The target is UPF0235 protein DEP78_08920 from Verrucomicrobiae.

Target sequence: MVEVSQRKCLGSHREGVWMRLRVQPNARRDEWVGPQGDCIKIRIAAPPVDAAANQRLLSFLSKRLRRSKSTLQITRGHTSREKTVLLKGCSLSDLPESLRSQG

Starting binder: MSIMERFKKYYEKLSEEDKRKLKKAAREHDEELDEKAINEGLNKMSVEEQNEIMAEVAKKYLRKNGLSKKIEEIKKEFGELGIGYFLSYVYAEQ

In silico complex, binder last:
């Protein structure tokens, strides 16, 4: 019997909260789609090729999470559609409940 | 024609050997950018500075993986900053 490892899209970190994202580029608008599997799906209205796309993602998250952009850092996947972002200086309990739930 | 379609057409014309080398270079490129974000504050730099660094790191790994002669070809097709953009495209499509 093969056990399937369960993964989550948010978790505690020593410096804050990590978020695992799947980014859909070239969208009509920036959009928080929500948890899908082990990632939070985000649509970004930008080609997926340069630092401007990453900055647009961080700006979108800053507004969505009501946190300063300076507290957000991509820690993995700078050129990948699957990214990890660290939210510095907060805990899971500091985030809106809608971000922690599936619905 | 969009930049993404131009990247795809260029990529599809490459030999299988060059594609293999390019995929490896693109992965290493992404890994070094992640390291620079952690250790050197890449995310805090201007977009222009980040794009320049992405291009320089891309050239490093193209050379490391035996694709040095492709650097000028890619530059001619997509511009200096396009070198980094193209490797980002290659990795994102994996």
């Amino acid at each position: 019997m093969v056990e399937v490892s369960q993964r989550k899209c948010l978790g505690s970190h020593r410096e804050g909260v990590w978020m695992r994202l799947r980014v859909q580029p070239n969208a009509r608008r920036d959009e928080w789609v929500g948890p899908q599997g082990d990632c939070i799906k985000i649509r970004i209205a930008a080609p997926p090729v340069d630092a401007a796309a990453n900055q647009r993602l961080l700006s979108f998250l800053s507004k969505r999470l009501r946190r300063s952009k300076s507290t957000l850092q991509i820690t993995r996947g700078h050129t990948s559609r699957e990214k990890t972002v660290l939210l510095k200086g907060c805990s899971l309990s500091d985030l809106p409940e809608s971000l922690r739930s599936q619905g | 024609m969009s930049i993404m379609e131009r990247f795809k057409k260029y990529y599809e014309k490459l030999s299988e050997e060059d594609k293999r080398k390019l995929k490896k270079a693109a992965r290493e490129h992404d890994e070094e950018l992640d390291e620079k974000a952690i250790n050197e504050g890449l995310n805090k730099m201007s977009v222009e500075e980040q794009n320049e660094i992405m291009a320089e790191v891309a050239k490093k790994y193209l050379r490391k993986n035996g694709l040095s002669k492709k650097i000028e070809e890619i530059k001619k097709e997509f511009g200096e900053l396009g070198i980094g953009y193209f490797l980002s495209y290659v990795y994102a499509e994996q």

All structures and binding effects here are computed, and would need experiments to confirm them.

What happens when the starting binder, the first template, takes L33A/N51Y in helices 2 and 3?

Prediction: It is far less likely to bind, by the model. In the template, Leu33 rests against target His78 and Asn51 hydrogen-bonds to the backbone of target Ala51. The variant cannot be placed reliably. Shrinking the leucine or crowding in a tyrosine could each be responsible.

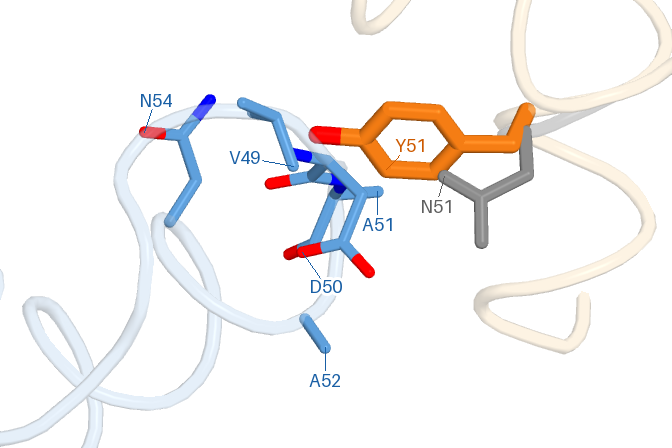
N51Y near target Asp50 and Ala51, overlaid on the earlier pose, with the old side chain gray, the new one orange and target residues blue. These views use one predicted model apiece and draw its polar contacts as dashes; the text follows the consensus of the predictions, so the two can differ.

How does D34Y, in helix 2, fare alone?

Prediction: Predicted affinity falls steeply. Binder Asp34 lies against target Arg76 and hydrogen-bonds to the Gly77 and His78 backbone, as well as to the His78 side chain. With tyrosine, no dependable binding arrangement emerges, suggesting that this template relies on the small carboxylate to hold that loop.

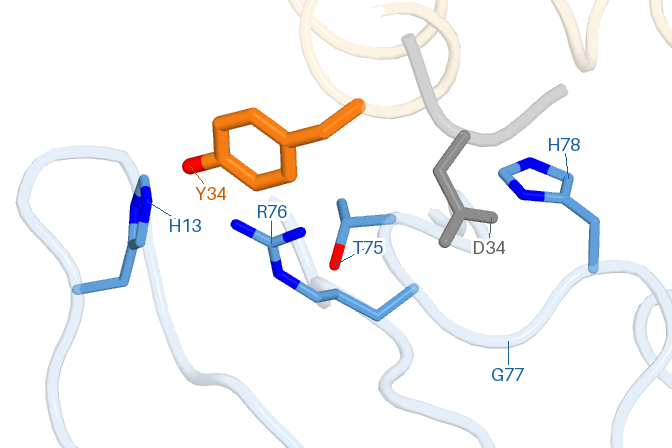
D34Y beside target Arg76, Gly77 and His78.

What about L33E/A37V, a turn apart on helix 2?

Prediction: The pair is strongly disfavored by the calculation. The binder's position becomes uncertain. Glutamate puts a charge where leucine met target His78, and branched valine replaces an alanine whose backbone bonded to target Gln73. Their effects cannot be separated.

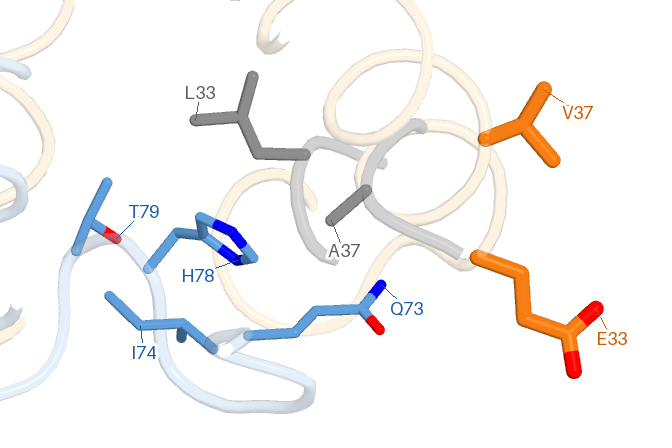
L33E/A37V near target Gln73 and His78, superimposed on the earlier pose.

What does S88G do in helix 5?

Prediction: Predicted binding is reduced. Binder Ser88 hydrogen-bonds to the backbone of target Val49 and contacts Val49 and Thr79, whereas glycine only grazes target Thr79 and Ser80. Binder Ile3 and His29 find new contacts, but Asp30 loses its bonds to the target's His78 and Thr79 backbone. In this setting, the gains apparently fail to cover the losses.

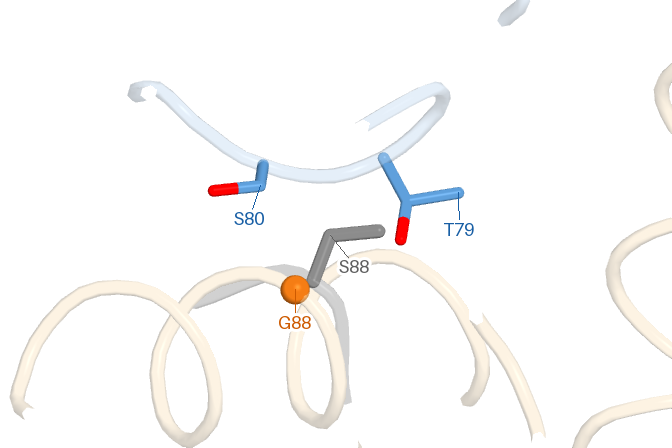
S88G near target Thr79 and Ser80, with the old binder overlaid on the new pose.

How do two conservative edits, D34E/V47I, behave?

Prediction: Predicted affinity drops sharply. Each adds just one carbon, to the aspartate holding target Gly77 and His78 and to the helix 3 valine against target Ala51, Ala52 and Gln55. No trustworthy complex results, perhaps because one or both sites demand a close fit.

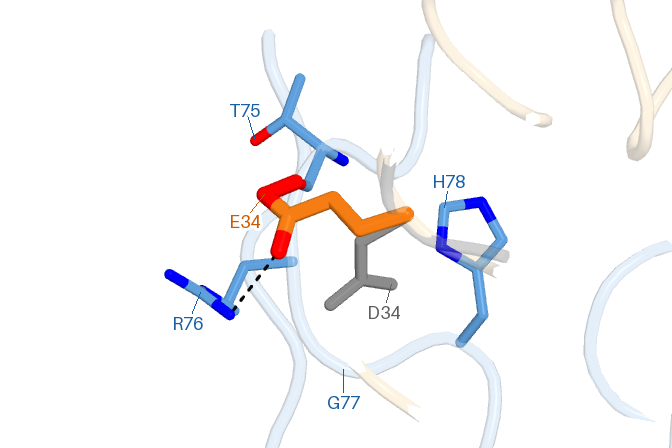
D34E beside target Arg76, Gly77 and His78.

What follows from I38Y in helix 2?

Prediction: The binder is less likely to bind, by the model. Its Ile38 only brushes target Gln73 and Thr75, and the larger tyrosine makes no consistent contact. So small a contact change does not fully explain the decline.

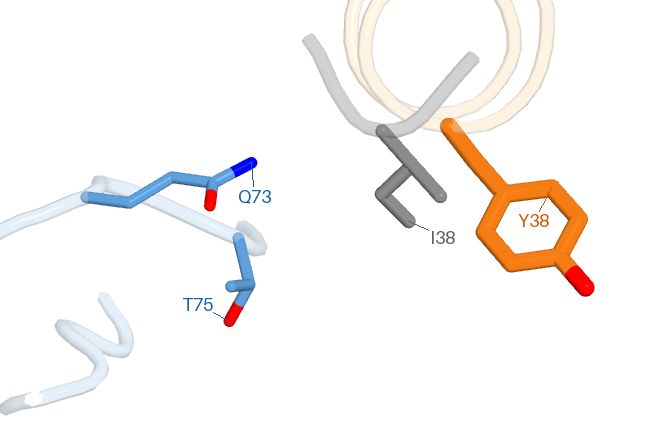
I38Y near target Gln73 and Thr75.

And with a helix 1 edit alongside it, as M4T/I38Y?

Prediction: This too is disfavored by the calculation. Binder Met4 sits against target Pro48, while the shorter threonine merely skims Asn26 and Pro47 to Val49. Tyr38 again finds no lasting partner, and since it loses alone, threonine's share is unclear.

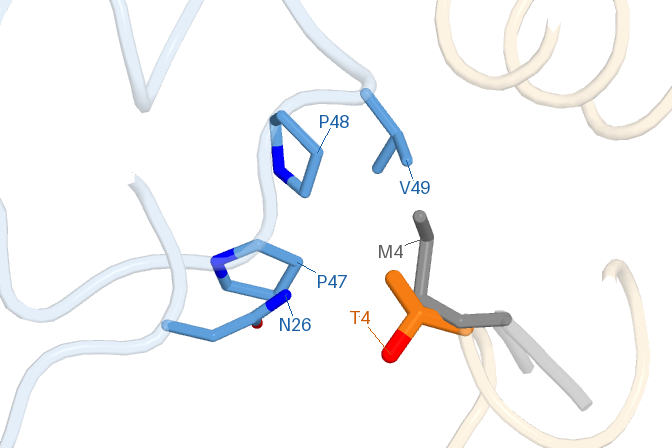
M4T near target Asn26, Pro47, Pro48 and Val49.

What is the effect of F7L, also in helix 1?

Prediction: Predicted binding is improved. Both side chains make only glancing contact with target Val49. The gains come elsewhere: binder Met4 reaches target Pro47, Ala92 meets target Pro48, and the Gln94 backbone bonds to target Arg81. The smaller leucine may let the helices settle differently. This becomes the template.

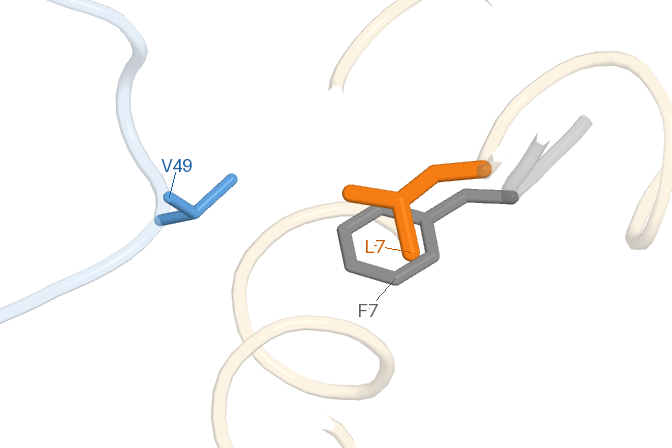
F7L near target Val49.

How does M54F, in helix 3, compare?

Prediction: Predicted affinity rises. Phenylalanine keeps methionine's contacts with target Asp50 and Ala51 and extends to Thr79, so its broad, rigid ring plausibly fills the space between the two target loops. At target Arg81, a salt bridge from binder Glu93 replaces the Gln94 backbone bond. The edit is carried forward.

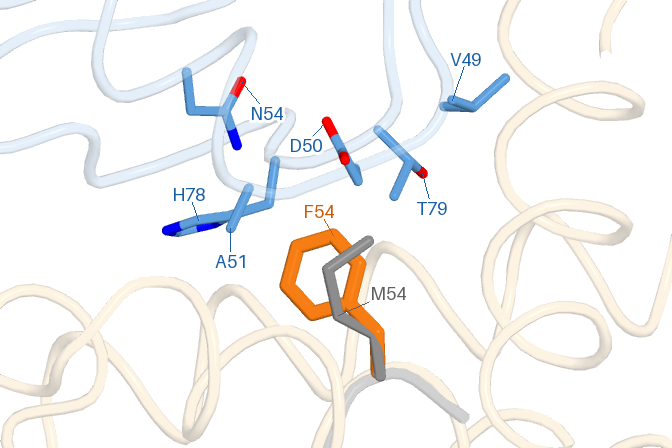
M54F among target Asp50, Ala51 and Thr79.

What does D34Y do on this template?

Prediction: Predicted binding is reduced. Tyrosine keeps contact with target Thr75 and Arg76 but gives up aspartate's hydrogen bonds to Gly77 and His78. The binder repositions: its Asp30 forms a salt bridge with target Arg76, and its Met4 leaves target Pro47 and Pro48 for Arg81. The new arrangement seems not to repay the lost bonds.

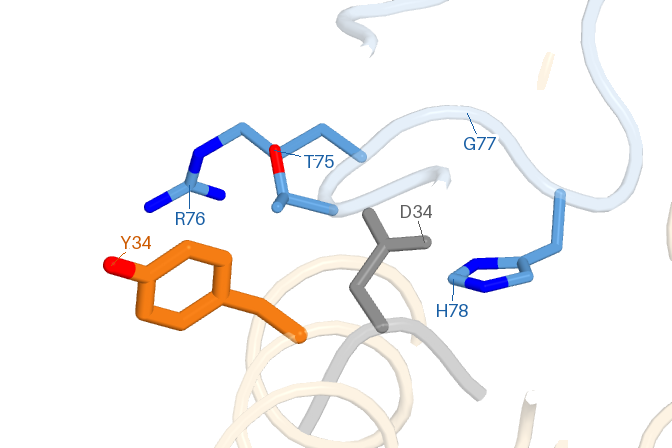
D34Y with target Thr75, Arg76 and His78.

What if the edits are combined as D34Y/S88G?

Prediction: The pair is favored by the calculation. Binder Tyr34 again lies against target Thr75 and Arg76 in a repositioned complex. Gly88 trades serine's contacts with target Val49 and Thr79 for a backbone hydrogen bond to Ser80, while binder Ile3, His29 and Asp30 gain contacts with target Pro48, Thr79 and Arg76, respectively.

Only Gly88 distinguishes this variant from the previous step, so removing that side chain may let helix 5 approach the target in the arrangement tyrosine prefers. Edits that each lost alone enter the template together.

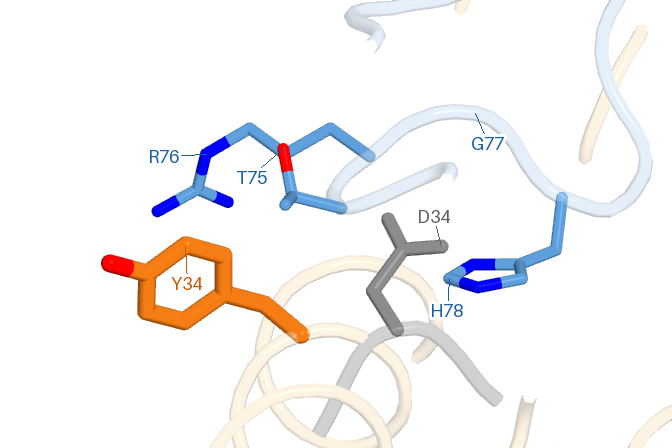
D34Y alongside target Thr75, Arg76 and Gly77.

Where does D30E/Y34D, in helix 2, lead?

Prediction: Predicted affinity falls a long way. Binder Glu30 gains hydrogen bonds to target His78 but lacks aspartate's salt bridge to Arg76. Asp34 bridges to that arginine instead, giving up tyrosine's contact with target Thr75 and Arg76. Binder Glu31 also loses its Arg76 bridge, and Ile3 and Asn43 lose their holds on target Pro48 and Ile74. Either edit could contribute.

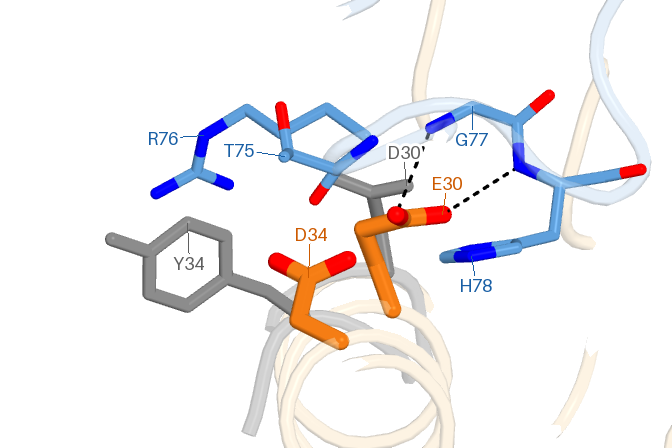
D30E/Y34D around target Arg76, Gly77 and His78.

How about D30E/A92G, in helices 2 and 5?

Prediction: Predicted binding is essentially unchanged, and the template stays. Binder Glu30 still contacts target Arg76 and bonds to the Gly77 backbone, without the salt bridge. Gly92 loses alanine's fit against target Arg81 and Glu82, and Leu33 leaves target His78, while Tyr85 gains a bond to the target's Ala51 backbone. Glutamate's tolerance here hints that removing Tyr34 drove the previous step's loss.

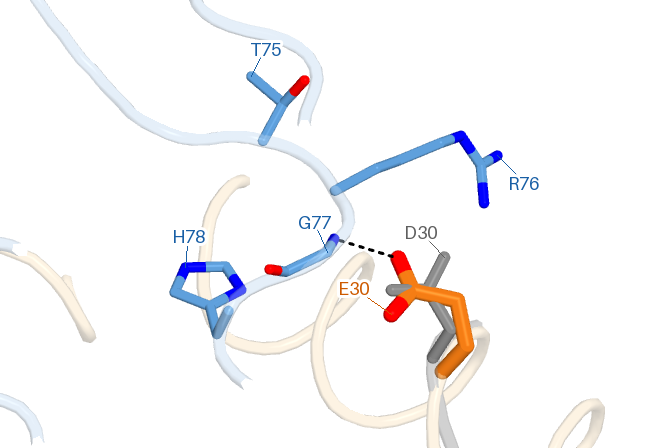
D30E near target Arg76 and Gly77.

What comes of L33Q by itself?

Prediction: The binder is much less likely to bind, by the model. Glutamine touches target His78 just as leucine does, so the contacts do not explain the result. Alanine and glutamate here also appeared in poor variants, suggesting that a sizeable nonpolar side chain matters, either against the histidine ring or within the binder's fold.

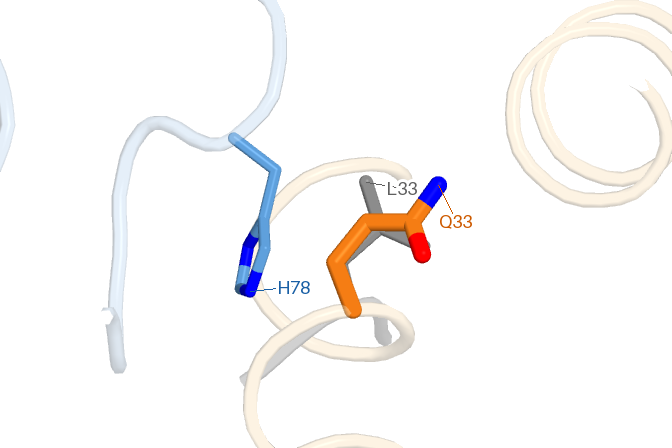
L33Q beside target His78.

How does Y34D/L81M, in helices 2 and 5, turn out?

Prediction: It is heavily disfavored by the calculation. Binder Asp34 bridges to target Arg76 and bonds to His78, but Thr75 contact disappears, and binder Asp30 and Glu31 both lose their Arg76 bridges. Binder Met81 lacks even leucine's faint contact with target Val49 and Asp50. Though not isolated, the return to aspartate again seems to disrupt the arrangement around the arginine.

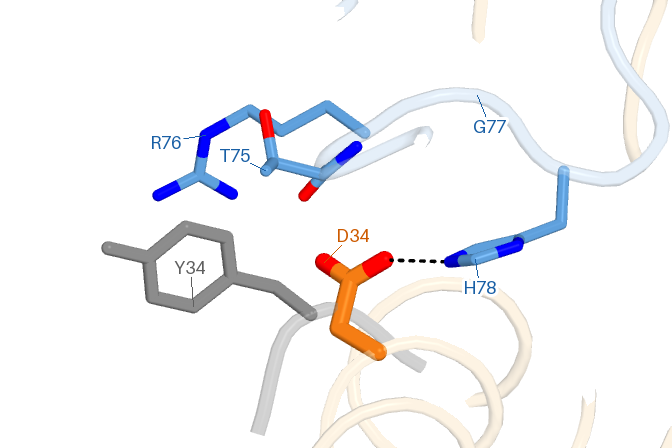
Y34D near target Thr75, Arg76 and His78.

What happens with D30N/A37I in helix 2?

Prediction: Predicted binding is greatly reduced, and the model finds no convincing placement. Asparagine removes the charge that paired with target Arg76. Isoleucine, like valine earlier, brings a branched side chain with weaker helix preference next to target Gln73. Either might be the cause.

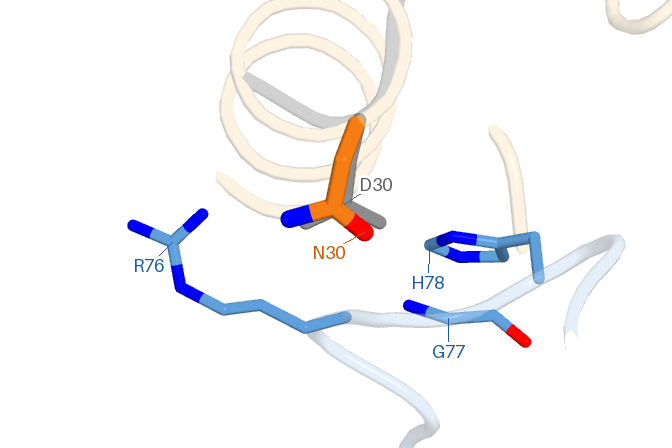
D30N near target Arg76 and Gly77, overlaid on the earlier pose.

What does I3F/A37Q do in helices 1 and 2?

Prediction: The binder is more likely to bind, by the model. Its Phe3 covers target Val49 as well as the Pro48 that isoleucine touched. Gln37 lies against target Gln73 and hydrogen-bonds through its side chain, where alanine offered only backbone. Binder Asn43 gains contacts with target Gln55 and Leu58, and Asn51 now hydrogen-bonds to target Asp50. Both edits are kept, though neither can be credited alone.

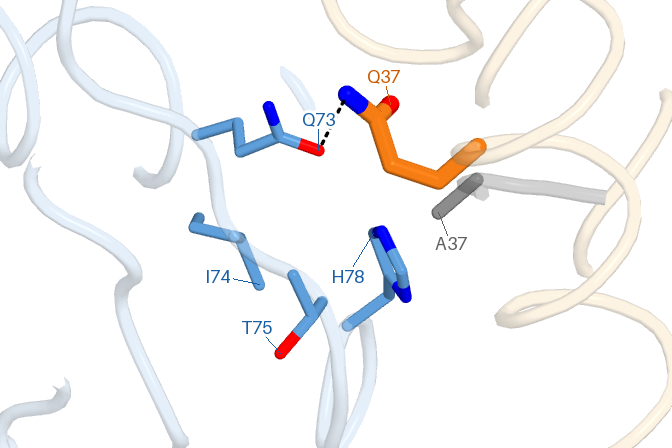
A37Q near target Gln73 and Ile74.

This is the best design overall, carrying I3F/F7L/D34Y/A37Q/M54F/S88G. Its predicted binding is far better than the start's, and its interface is modelled with confidence.

Final binder: MSFMERLKKYYEKLSEEDKRKLKKAAREHDEELYEKQINEGLNKMSVEEQNEIFAEVAKKYLRKNGLSKKIEEIKKEFGELGIGYFLGYVYAEQ

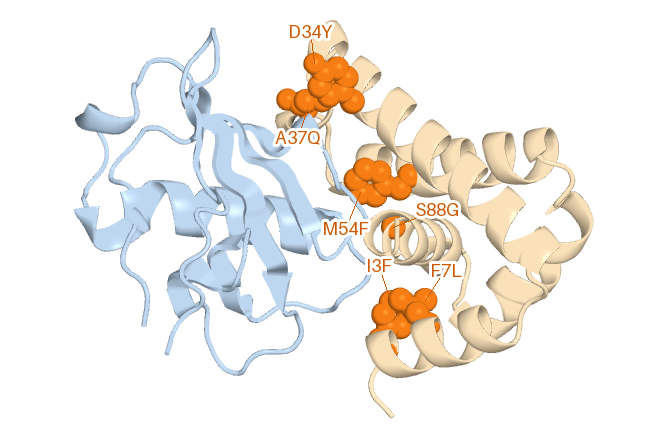
The final complex, with the target pale blue, the binder pale orange and side chains that differ from the start as orange spheres.

What, then, does this target want? The predictions favor nonpolar cover for its loops: binder Phe3 and Tyr85 over target Pro48 and Val49, Phe54 between target Ala51, His78 and Thr79, and Leu33 against His78. Binder Val47 and Asn51 hold the start of the target's helix at Ala51, and leucine is preferred to phenylalanine at binder position 7.

The target's arginines are met by acids, with binder Asp30 and Glu31 at Arg76 and Glu93 at Arg81, while polar Gln37 suits target Gln73. Binder positions 34 and 88 are best chosen together: tyrosine against target Thr75 and Arg76 is favored only with glycine near target Ser80.

The predictions argue against a polar residue at binder position 33, tyrosine at 38, and restoring Asp34 once Gly88 is present. Branched residues at 37 and loss of the charge at 30 also look risky, although they appear only in paired edits.